Nanobody substitutions at a helical face of an integrase

An aspartate sits on a helix of the target, with a small glycine one turn before it and a glutamate one turn after. It belongs to a mostly helical site that mixes charged and hydrophobic side chains. The target is a site-specific integrase from Bacillaceae, possibly just one domain of it, and the binder is a nanobody.

Target sequence: MLLKFAYQDFLDDRRFKNTTKANIKNYEMLLGKFIDYCIENQVVNVEDITYSHVRQYLLNCQEKGDKASTINTKLYMSLLPLLN

Starting nanobody: QVQLVESGGGLVQAGGSLRLSCAASRRRPSPSEMAWFRQAPGKEREFVAKINWDDGTTTYGDSVKGRFTISRDKGKNTVYLQMDSLKPEDTAVYYCAASFINRYGIGDEFYSYWGQGTQVTVSS

Backbone model:
Amino acid sequence: MLLKFAYQDFLDDRRFKNTTKANIKNYEMLLGKFIDYCIENQVVNVEDITYSHVRQYLLNCQEKGDKASTINTKLYMSLLPLLN
Amino acid sequence: QVQLVESGGGLVQAGGSLRLSCAASRRRPSPSEMAWFRQAPGKEREFVAKINWDDGTTTYGDSVKGRFTISRDKGKNTVYLQMDSLKPEDTAVYYCAASFINRYGIGDEFYSYWGQGTQVTVSS
């Protein structure tokens, strides 16, 4: 499954389930940035995401000064439905 | 890595027009969403316009609606901003931005790739 379609389906499902606008914005920001990172690195299918991709992305976020615990929690919550 | 290069900025009289261009790198994959933002001195960066690469759907900021037109040329991997009826308030550095996925929000926090910016100055 292409990441960009799985992402779109995930957001549409959250909107349908009446998730708050703030939570939708957080999903779009956090998960969308990770997906941009994946696609830039030629990882375009959900099945091809590895633990190494997630770890490298999180290290890049730490270099930018992002708080690791917040990023880790929200990213995991967004990735679990995509990874099945 | 996606690289974005803006061009077309300059000095123009109020009421005049300018056309900005933003060329994206031709490497695959192509961006799915491209946008223009602007930043005046001492102000926060402001959304101007965005276009979906695949279906051409456009969104405009309230301050530019009816005066600016965003468009794309898929063959040249280029997005354009036609700016008409320019006002001194439009003076800013204009930035091109991109994402590989569809973006429903208009905030700059949604875009991963940015150009260096091009200066637009509108004189009275």
């Amino acid at each position: 499954m292409l990441l960009k379609f799985a992402y779109q389906d995930f957001l549409d499902d959250r909107r349908f389930k009446n998730t708050t606008k703030a939570n939708i914005k957080n999903y779009e920001m956090l998960l969308g940035k990770f997906i941009d990172y994946c696609i830039e690195n030629q990882v375009v299918n959900v099945e091809d995401i590895t633990y190494s991709h997630v770890r490298q992305y999180l290290l890049n976020c730490q270099e930018k000064g992002d708080k690791a615990s917040t990023i880790n929690t929200k990213l995991y919550m967004s990735l679990l439905p995509l990874l099945n | 890595q996606v690289q974005l290069v803006e061009s077309g900025g300059g000095l123009v009289q109020a009421g005049g027009s300018l056309r900005l261009s933003c060329a994206a790198s031709r490497r695959r994959p192509s961006p799915s969403e491209m946008a223009w933002f602007r930043q005046a001195p001492g102000k926060e960066r402001e959304f101007v316009a965005k276009i979906n690469w695949d279906d051409g759907t456009t969104t405009y900021g309230d301050s530019v609606k009816g005066r600016f037109t965003i468009s794309r040329d898929k063959g040249k991997n280029t997005v354009y901003l036609q700016m008409d009826s320019l006002k001194p308030e439009d003076t800013a550095v204009y930035y091109c931005a991109a994402s590989f996925i569809n973006r429903y929000g208009i905030g700059d926090e949604f875009y991963s790739y940015w150009g260096q910016g091009t200066q637009v100055t509108v004189s009275s």

All structures and binding effects here are model predictions, and experiments might show something different. Numbering runs sequentially along each chain, without an antibody scheme.

That aspartate is target D36. The nanobody meets the site mainly through CDR3, which contains every substituted position from 99 to 113. Substitutions are always in the nanobody, and each mutant is made from and compared with the current lead, initially the starting design.

Problem. How does the Y104F/E109D mutant compare with the current lead?

Solution. Predicted binding is essentially unchanged, so the lead stays. Without its hydroxyl, F104 loses the hydrogen bond to target Q8, but still packs against Q8, L11 and E28 and adds R15. The shorter D109 gives up the salt bridge to target K25. Neither polar link appears essential.

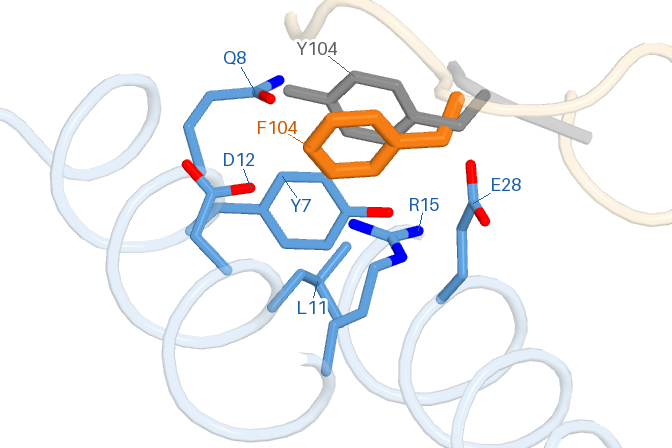
Y104F near target Q8, L11, R15 and E28, with the old side chain gray, the new one orange and target residues blue. Dashes in these pictures mark polar contacts in a single prediction; the discussion ignores those that don't recur across predictions.

Problem. What does I101F/E109F/Y113H do?

Solution. The predicted loss is large. The mutant cannot be placed reliably on the target, so its contacts are unknown. In the lead, I101 nestles among target K4, Y7, G32 and I35, E109 lies against M29, and Y113 hydrogen-bonds to D36 and E40. A ring at 101 may be too bulky, but any of the substitutions could be responsible.

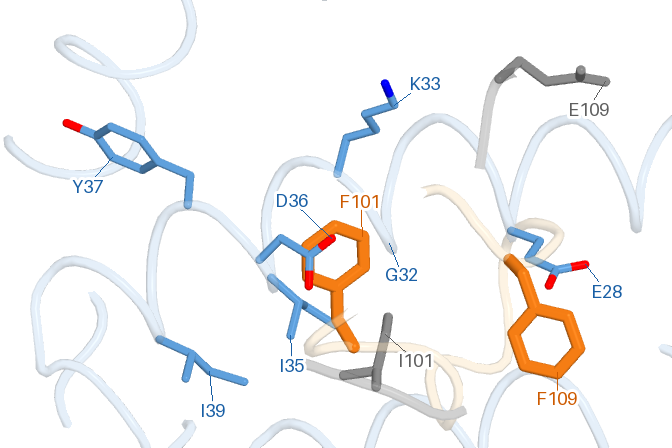
I101F and E109F overlaid on the lead's pose, near target E28, G32, I35 and D36.

Problem. How does S99H/E109F fare?

Solution. Predicted binding is sharply reduced, with no dependable binding mode. The lead's small S99 hydrogen-bonds to target D36, and histidine may not fit in its place. E109F also appears in the previous mutant, making a large hydrophobic group there suspect, though it is never tested alone.

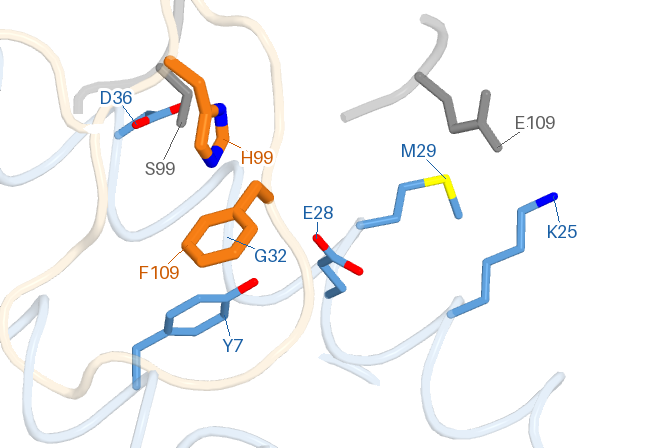
E109F and S99H overlaid on the lead's pose, near target K25, M29 and D36.

Problem. What follows from I101V/Y104L/Y113L?

Solution. Predicted binding is reduced. V101 no longer touches target G32, L104 only grazes R15 and E28, and L113 keeps contact with E40 but loses D36 and both hydrogen bonds. Nanobody Q1 also leaves target E40. Since phenylalanine is tolerated at 104, the loss of broad aromatic surfaces is a plausible cause.

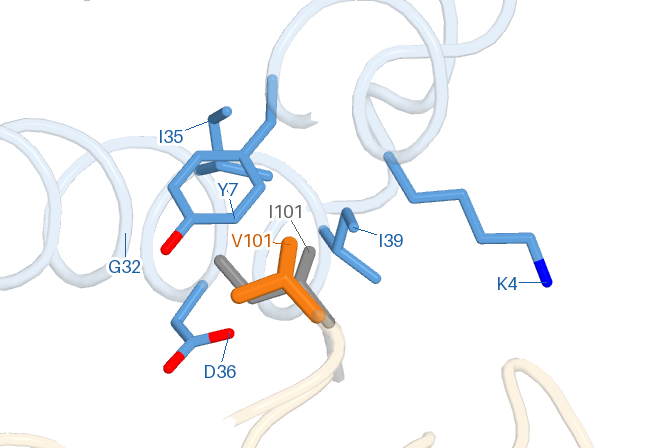
I101V near target K4, Y7, G32 and I35.

Problem. What is the effect of F100G/I101L?

Solution. There is a large predicted loss, and the complex has no reliable arrangement. In the lead, F100 covers target D36, I39 and E40 while its backbone hydrogen-bonds to D36. Glycine removes that cover and may loosen the loop, although leucine's share cannot be separated here.

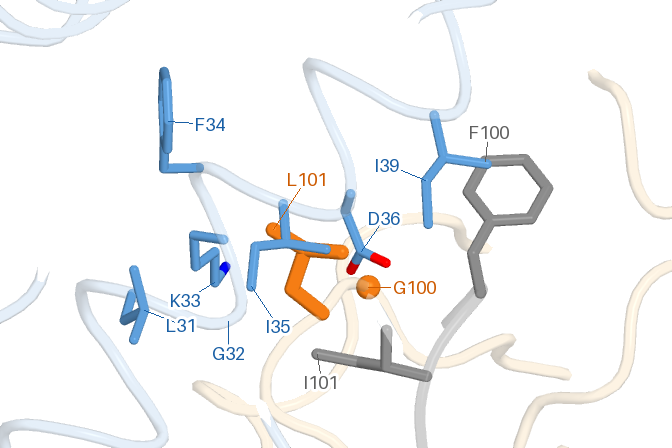
I101L and F100G overlaid on the lead's pose, near target G32, I35, D36 and I39.

Problem. How does D54L/R103N/Y111W, which includes a CDR2 position, compare?

Solution. The result is a predicted loss. R103 hydrogen-bonds to target Y7 and the E28 backbone, packs on G32 and forms a salt bridge with D36, whereas N103 makes no lasting contact. Nanobody G105 also loses its backbone bond to target E28. L54 gives up a faint touch on target K4, and W111 keeps the backbone bond to K33. Position 103 changes most, but is not isolated.

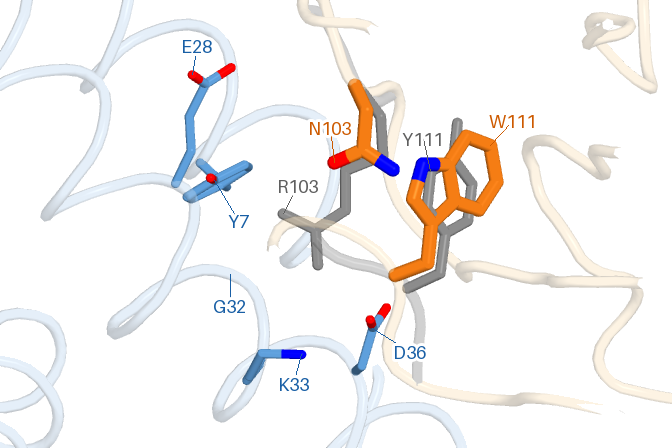
R103N and Y111W near target Y7, E28, K33 and D36.

Problem. What happens with R103I/Y113F?

Solution. Predicted binding is about unchanged, and the lead is kept. I103 sheds all of arginine's contacts, and nanobody Y104 and G105 lose their backbone bonds to target E28. F113 still packs against target D36 and E40, without hydrogen bonds, while nanobody S32 gains a bond to target K4. The contacts do not explain why so much loss is tolerated, but R103 is evidently not indispensable.

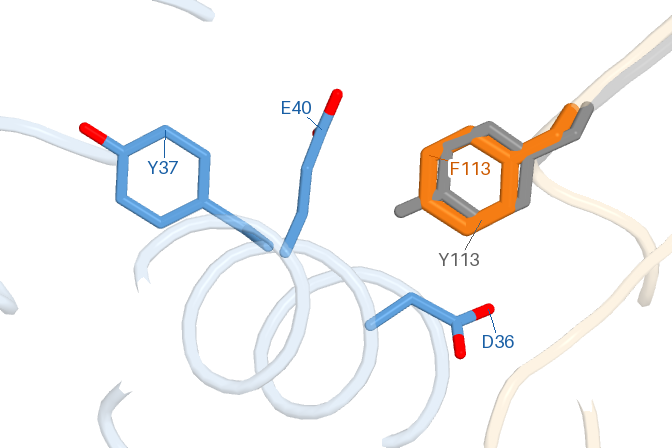
Y113F near target D36, Y37 and E40.

Problem. How does F100I/I101V/F110Y perform?

Solution. Predicted binding is greatly reduced, and no trustworthy pose emerges. The lead's F110 lies across target K25, E28 and M29, and tyrosine preserves its ring. At 100, a flat ring gives way to a branched side chain that may cover target D36, I39 and E40 poorly.

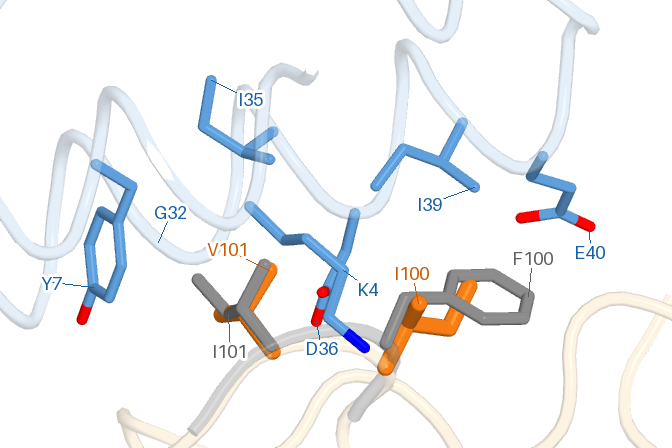
I101V and F100I near target Y7, I35, D36, I39 and E40.

Problem. And how does F100Y/I101L/F110Y perform?

Solution. Predicted binding is roughly unchanged, leaving the lead in place. Y100 retains phenylalanine's contacts and adds a hydrogen bond to target E40, L101 matches isoleucine's packing, and Y110 loses target K25. Nanobody R26 gains a salt bridge to target E40 as Y113 leaves it, and G105 loses its bond to target E28. Tolerance of I101L and F110Y here points to position 100 in the earlier mutants containing them.

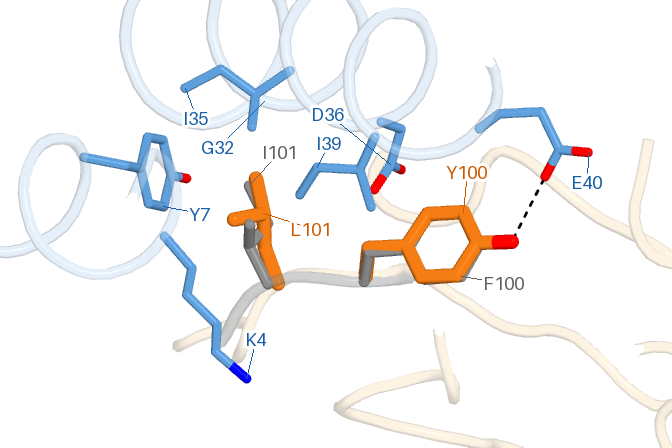
I101L and F100Y near target Y7, I35, D36, I39 and E40.

Problem. What comes of R28K/N102D, spanning CDR1 and CDR3?

Solution. There is no clear predicted gain or loss, and neither substitution is kept. Nanobody R28 only brushes target Q42, and K28 makes no stable contact. N102 skims target Y7, Q8 and E28, while D102 skims just Y7. Both positions seem peripheral in this lead, and losing the backbone bonds from 104 and 105 to target E28 is again tolerated.

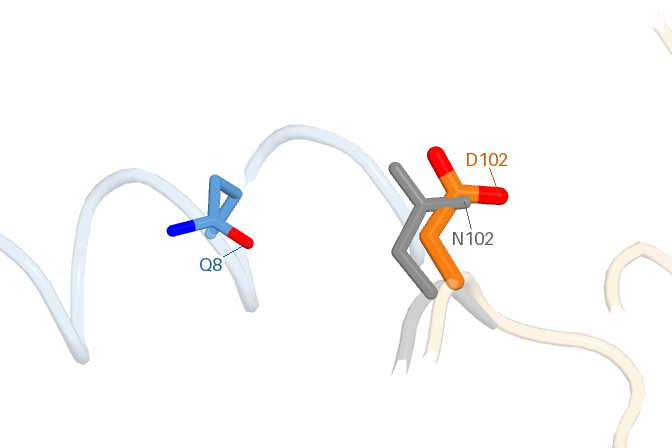
N102D near target Q8.

Problem. What does S99K/R103Y do?

Solution. It brings a large predicted loss, with no convincing placement on the target. Both original side chains engage target D36. Lysine could complement that charge, but may be too long for the space serine occupies, echoing S99H. Tyrosine at 103 could also contribute.

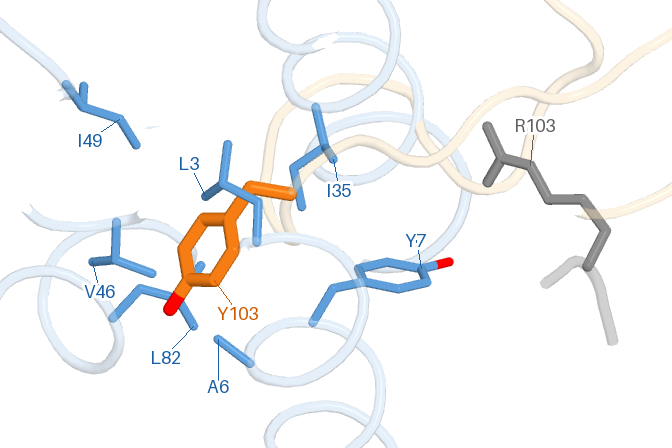
R103Y overlaid on the lead's pose, near target L3, A6, Y7 and I35.

Problem. How does R28L/F100M compare?

Solution. Predicted binding is reduced. Nanobody L28 has no persistent contact. M100 keeps the backbone bond to target D36 and packs on D36 and I39, but misses E40. Nanobody Q1 also leaves target E40, and G105 loses its bond to target E28. A flexible hydrophobic chain seems only a partial substitute for the ring.

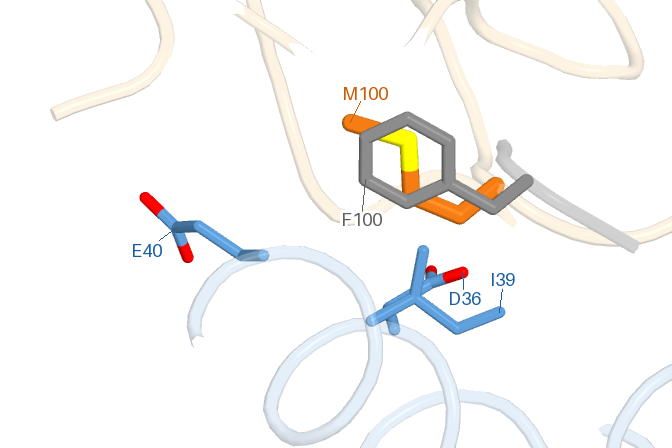
F100M near target D36, I39 and E40.

Problem. What is the outcome of F100R/R103K?

Solution. The predicted loss is large, and the pose is too uncertain to read. Arginine at 100 might seem suited to target D36 and E40, but it sacrifices the aromatic ring that also covers I39. K103 keeps a positive charge with fewer hydrogen-bonding options. Charge matching alone appears insufficient.

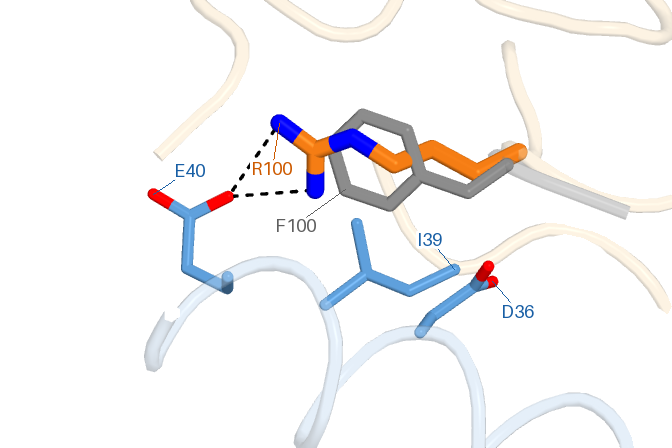
F100R near target D36, I39 and E40.

Problem. How does F110E/Y113K fare?

Solution. This mutant shows a predicted loss. E110 abandons the packing on target K25, E28 and M29 and puts a negative charge beside E28. K113 forms a salt bridge with target E40 but loses D36. Nanobody S32 gains a bond to target K4, while 104 and 105 lose theirs to E28. The new polar links apparently cannot replace two rings.

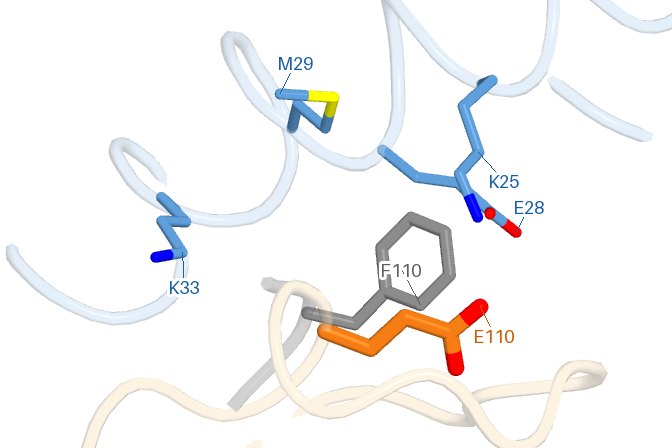
F110E near target K25, E28, M29 and K33.

Problem. What results from R28T/I101V/G105E?

Solution. Predicted binding is improved, and this mutant becomes the current lead. E105 keeps the backbone bond to target E28 and adds packing on K25 and E28, despite the neighboring like charge. V101 retains all of isoleucine's partners, and nanobody T28 makes no steady contact. N102 gains a backbone bond to target Y7 and R103 packs on target E28, while E109 loses its salt bridge and Q1 leaves target E40. The added packing may help, but no substitution can be credited alone.

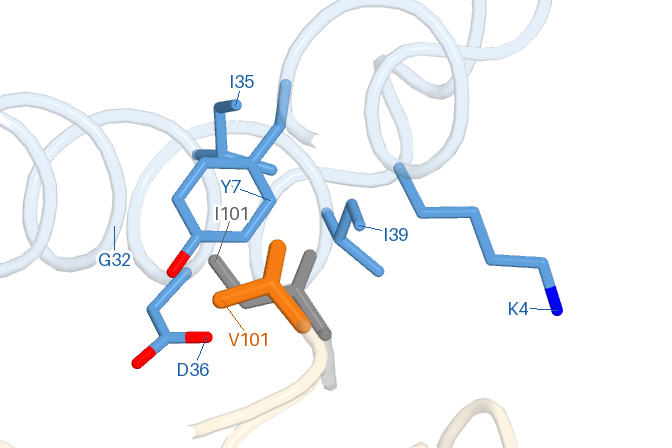
I101V near target K4, Y7, G32 and I35.

Problem. How does P29N/S112R, in CDR1 and CDR3, compare with this lead?

Solution. Predicted binding is reduced. Nanobody N29 still packs on target I39 and adds a bond to its backbone. R112 trades serine's hydrogen bond to target D36 for contacts with Y37, E40 and N60, but approaches the positive K64. Nanobody Y111 loses its backbone bond to target K33. Repulsion, lost bonds or the loss of proline's rigidity may outweigh the additions.

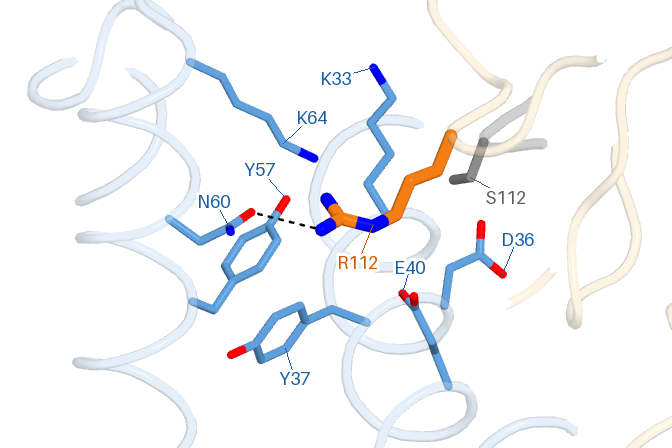
S112R near target D36, Y37, E40, N60 and K64.

Problem. What is the effect of F100T/E109L/S112N?

Solution. Predicted binding is heavily reduced, with no credible pose. The mutant removes the ring over target I39, puts a hydrophobic residue in place of the acid beside M29, and enlarges a serine bonded to D36. Each resembles a substitution in an earlier loss, so the cause remains open.

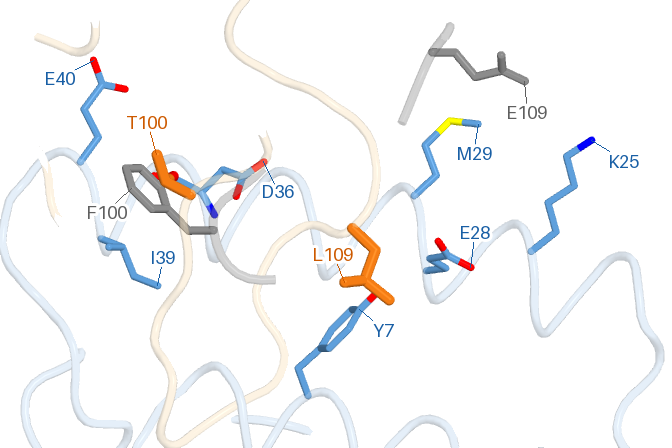
E109L and F100T overlaid on the lead's pose, near target M29, D36, I39 and E40.

Problem. What happens with F100Y/N102E?

Solution. There is a predicted gain, and both substitutions pass into the new lead. Y100 preserves the ring's packing and adds a hydrogen bond to target E40. E102 keeps the bonds that N102 now makes to target Y7 and Q8. Nanobody Q1 and V2 also engage target E40, while Y113 loses its bond there and R103 its packing on target E28. The hydroxyl plausibly helps, although F100Y brings no net gain in its earlier combination.

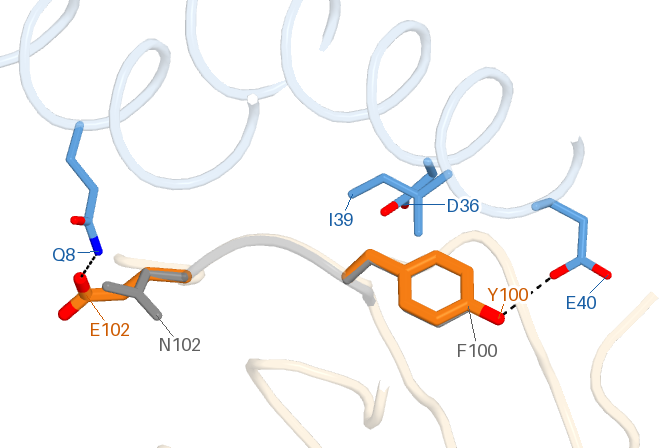
F100Y and N102E near target Q8, D36, I39 and E40.

Problem. How does D54E/R103S/F110M compare?

Solution. A large predicted loss follows. In this lead, D54 forms a salt bridge with target K4, which E54 loses. S103 has only a hydrogen bond to target E28, replacing arginine's salt bridges to E28 and D36 and its packing on G32. M110 keeps phenylalanine's partners. Nanobody Y104 loses packing on target L11 and E28, E102 shifts its backbone bond from Y7 to Q8, and E109 regains K25. The lost bridges at 54 and 103 probably matter, though their shares are unresolved.

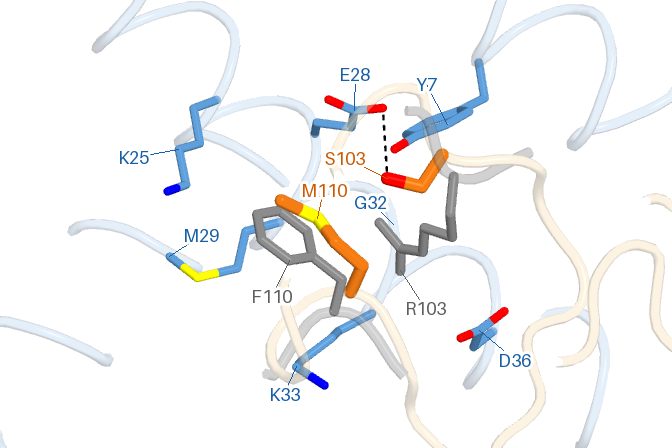
F110M and R103S near target K25, E28, M29, G32 and D36.

The best design is R28T/F100Y/I101V/N102E/G105E. Its predicted binding is greatly improved over the start, and its modelled interface is moderately confident.

Final nanobody: QVQLVESGGGLVQAGGSLRLSCAASRRTPSPSEMAWFRQAPGKEREFVAKINWDDGTTTYGDSVKGRFTISRDKGKNTVYLQMDSLKPEDTAVYYCAASYVERYEIGDEFYSYWGQGTQVTVSS

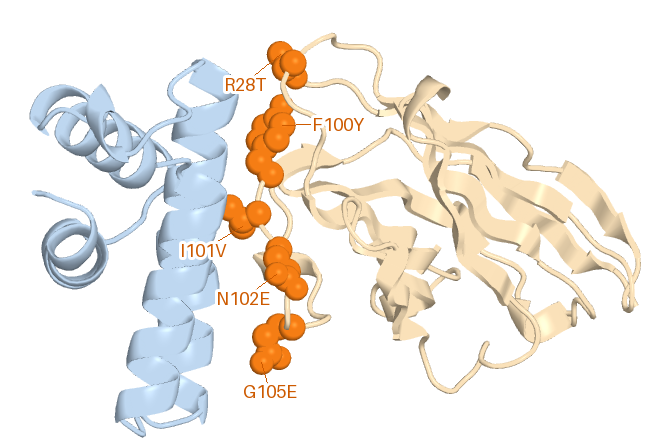
The final complex, with the target pale blue, the nanobody pale orange and side chains that differ from the start as orange spheres.

Against this target, the predictions favor a CDR3 that spreads over the helix running from K25 to E40. The clearest preference is for phenylalanine or tyrosine at nanobody position 100, covering target D36, I39 and E40. Every other residue tried there belongs to a mutant with a predicted loss. Position 101 suits valine, isoleucine or leucine against target K4, Y7, G32 and I35. Rings are favored at 104 beside target L11, at 110 over M29 and at 113 over D36 and E40, with the hydroxyl apparently optional.

The predictions also favor small serines at 99 and 112, hydrogen-bonded to target D36, and an acidic residue at 109. Arginine at 103 bridges target E28 and D36 in the best design, although one mutant tolerates isoleucine. Glutamates at 102 and 105 accompany the gains without being tested alone. The substitutions to avoid, judging from combinations, are bulk at 99 or 112, hydrophobic residues at 109, and charged replacements for the packing rings, even where a salt bridge looks available.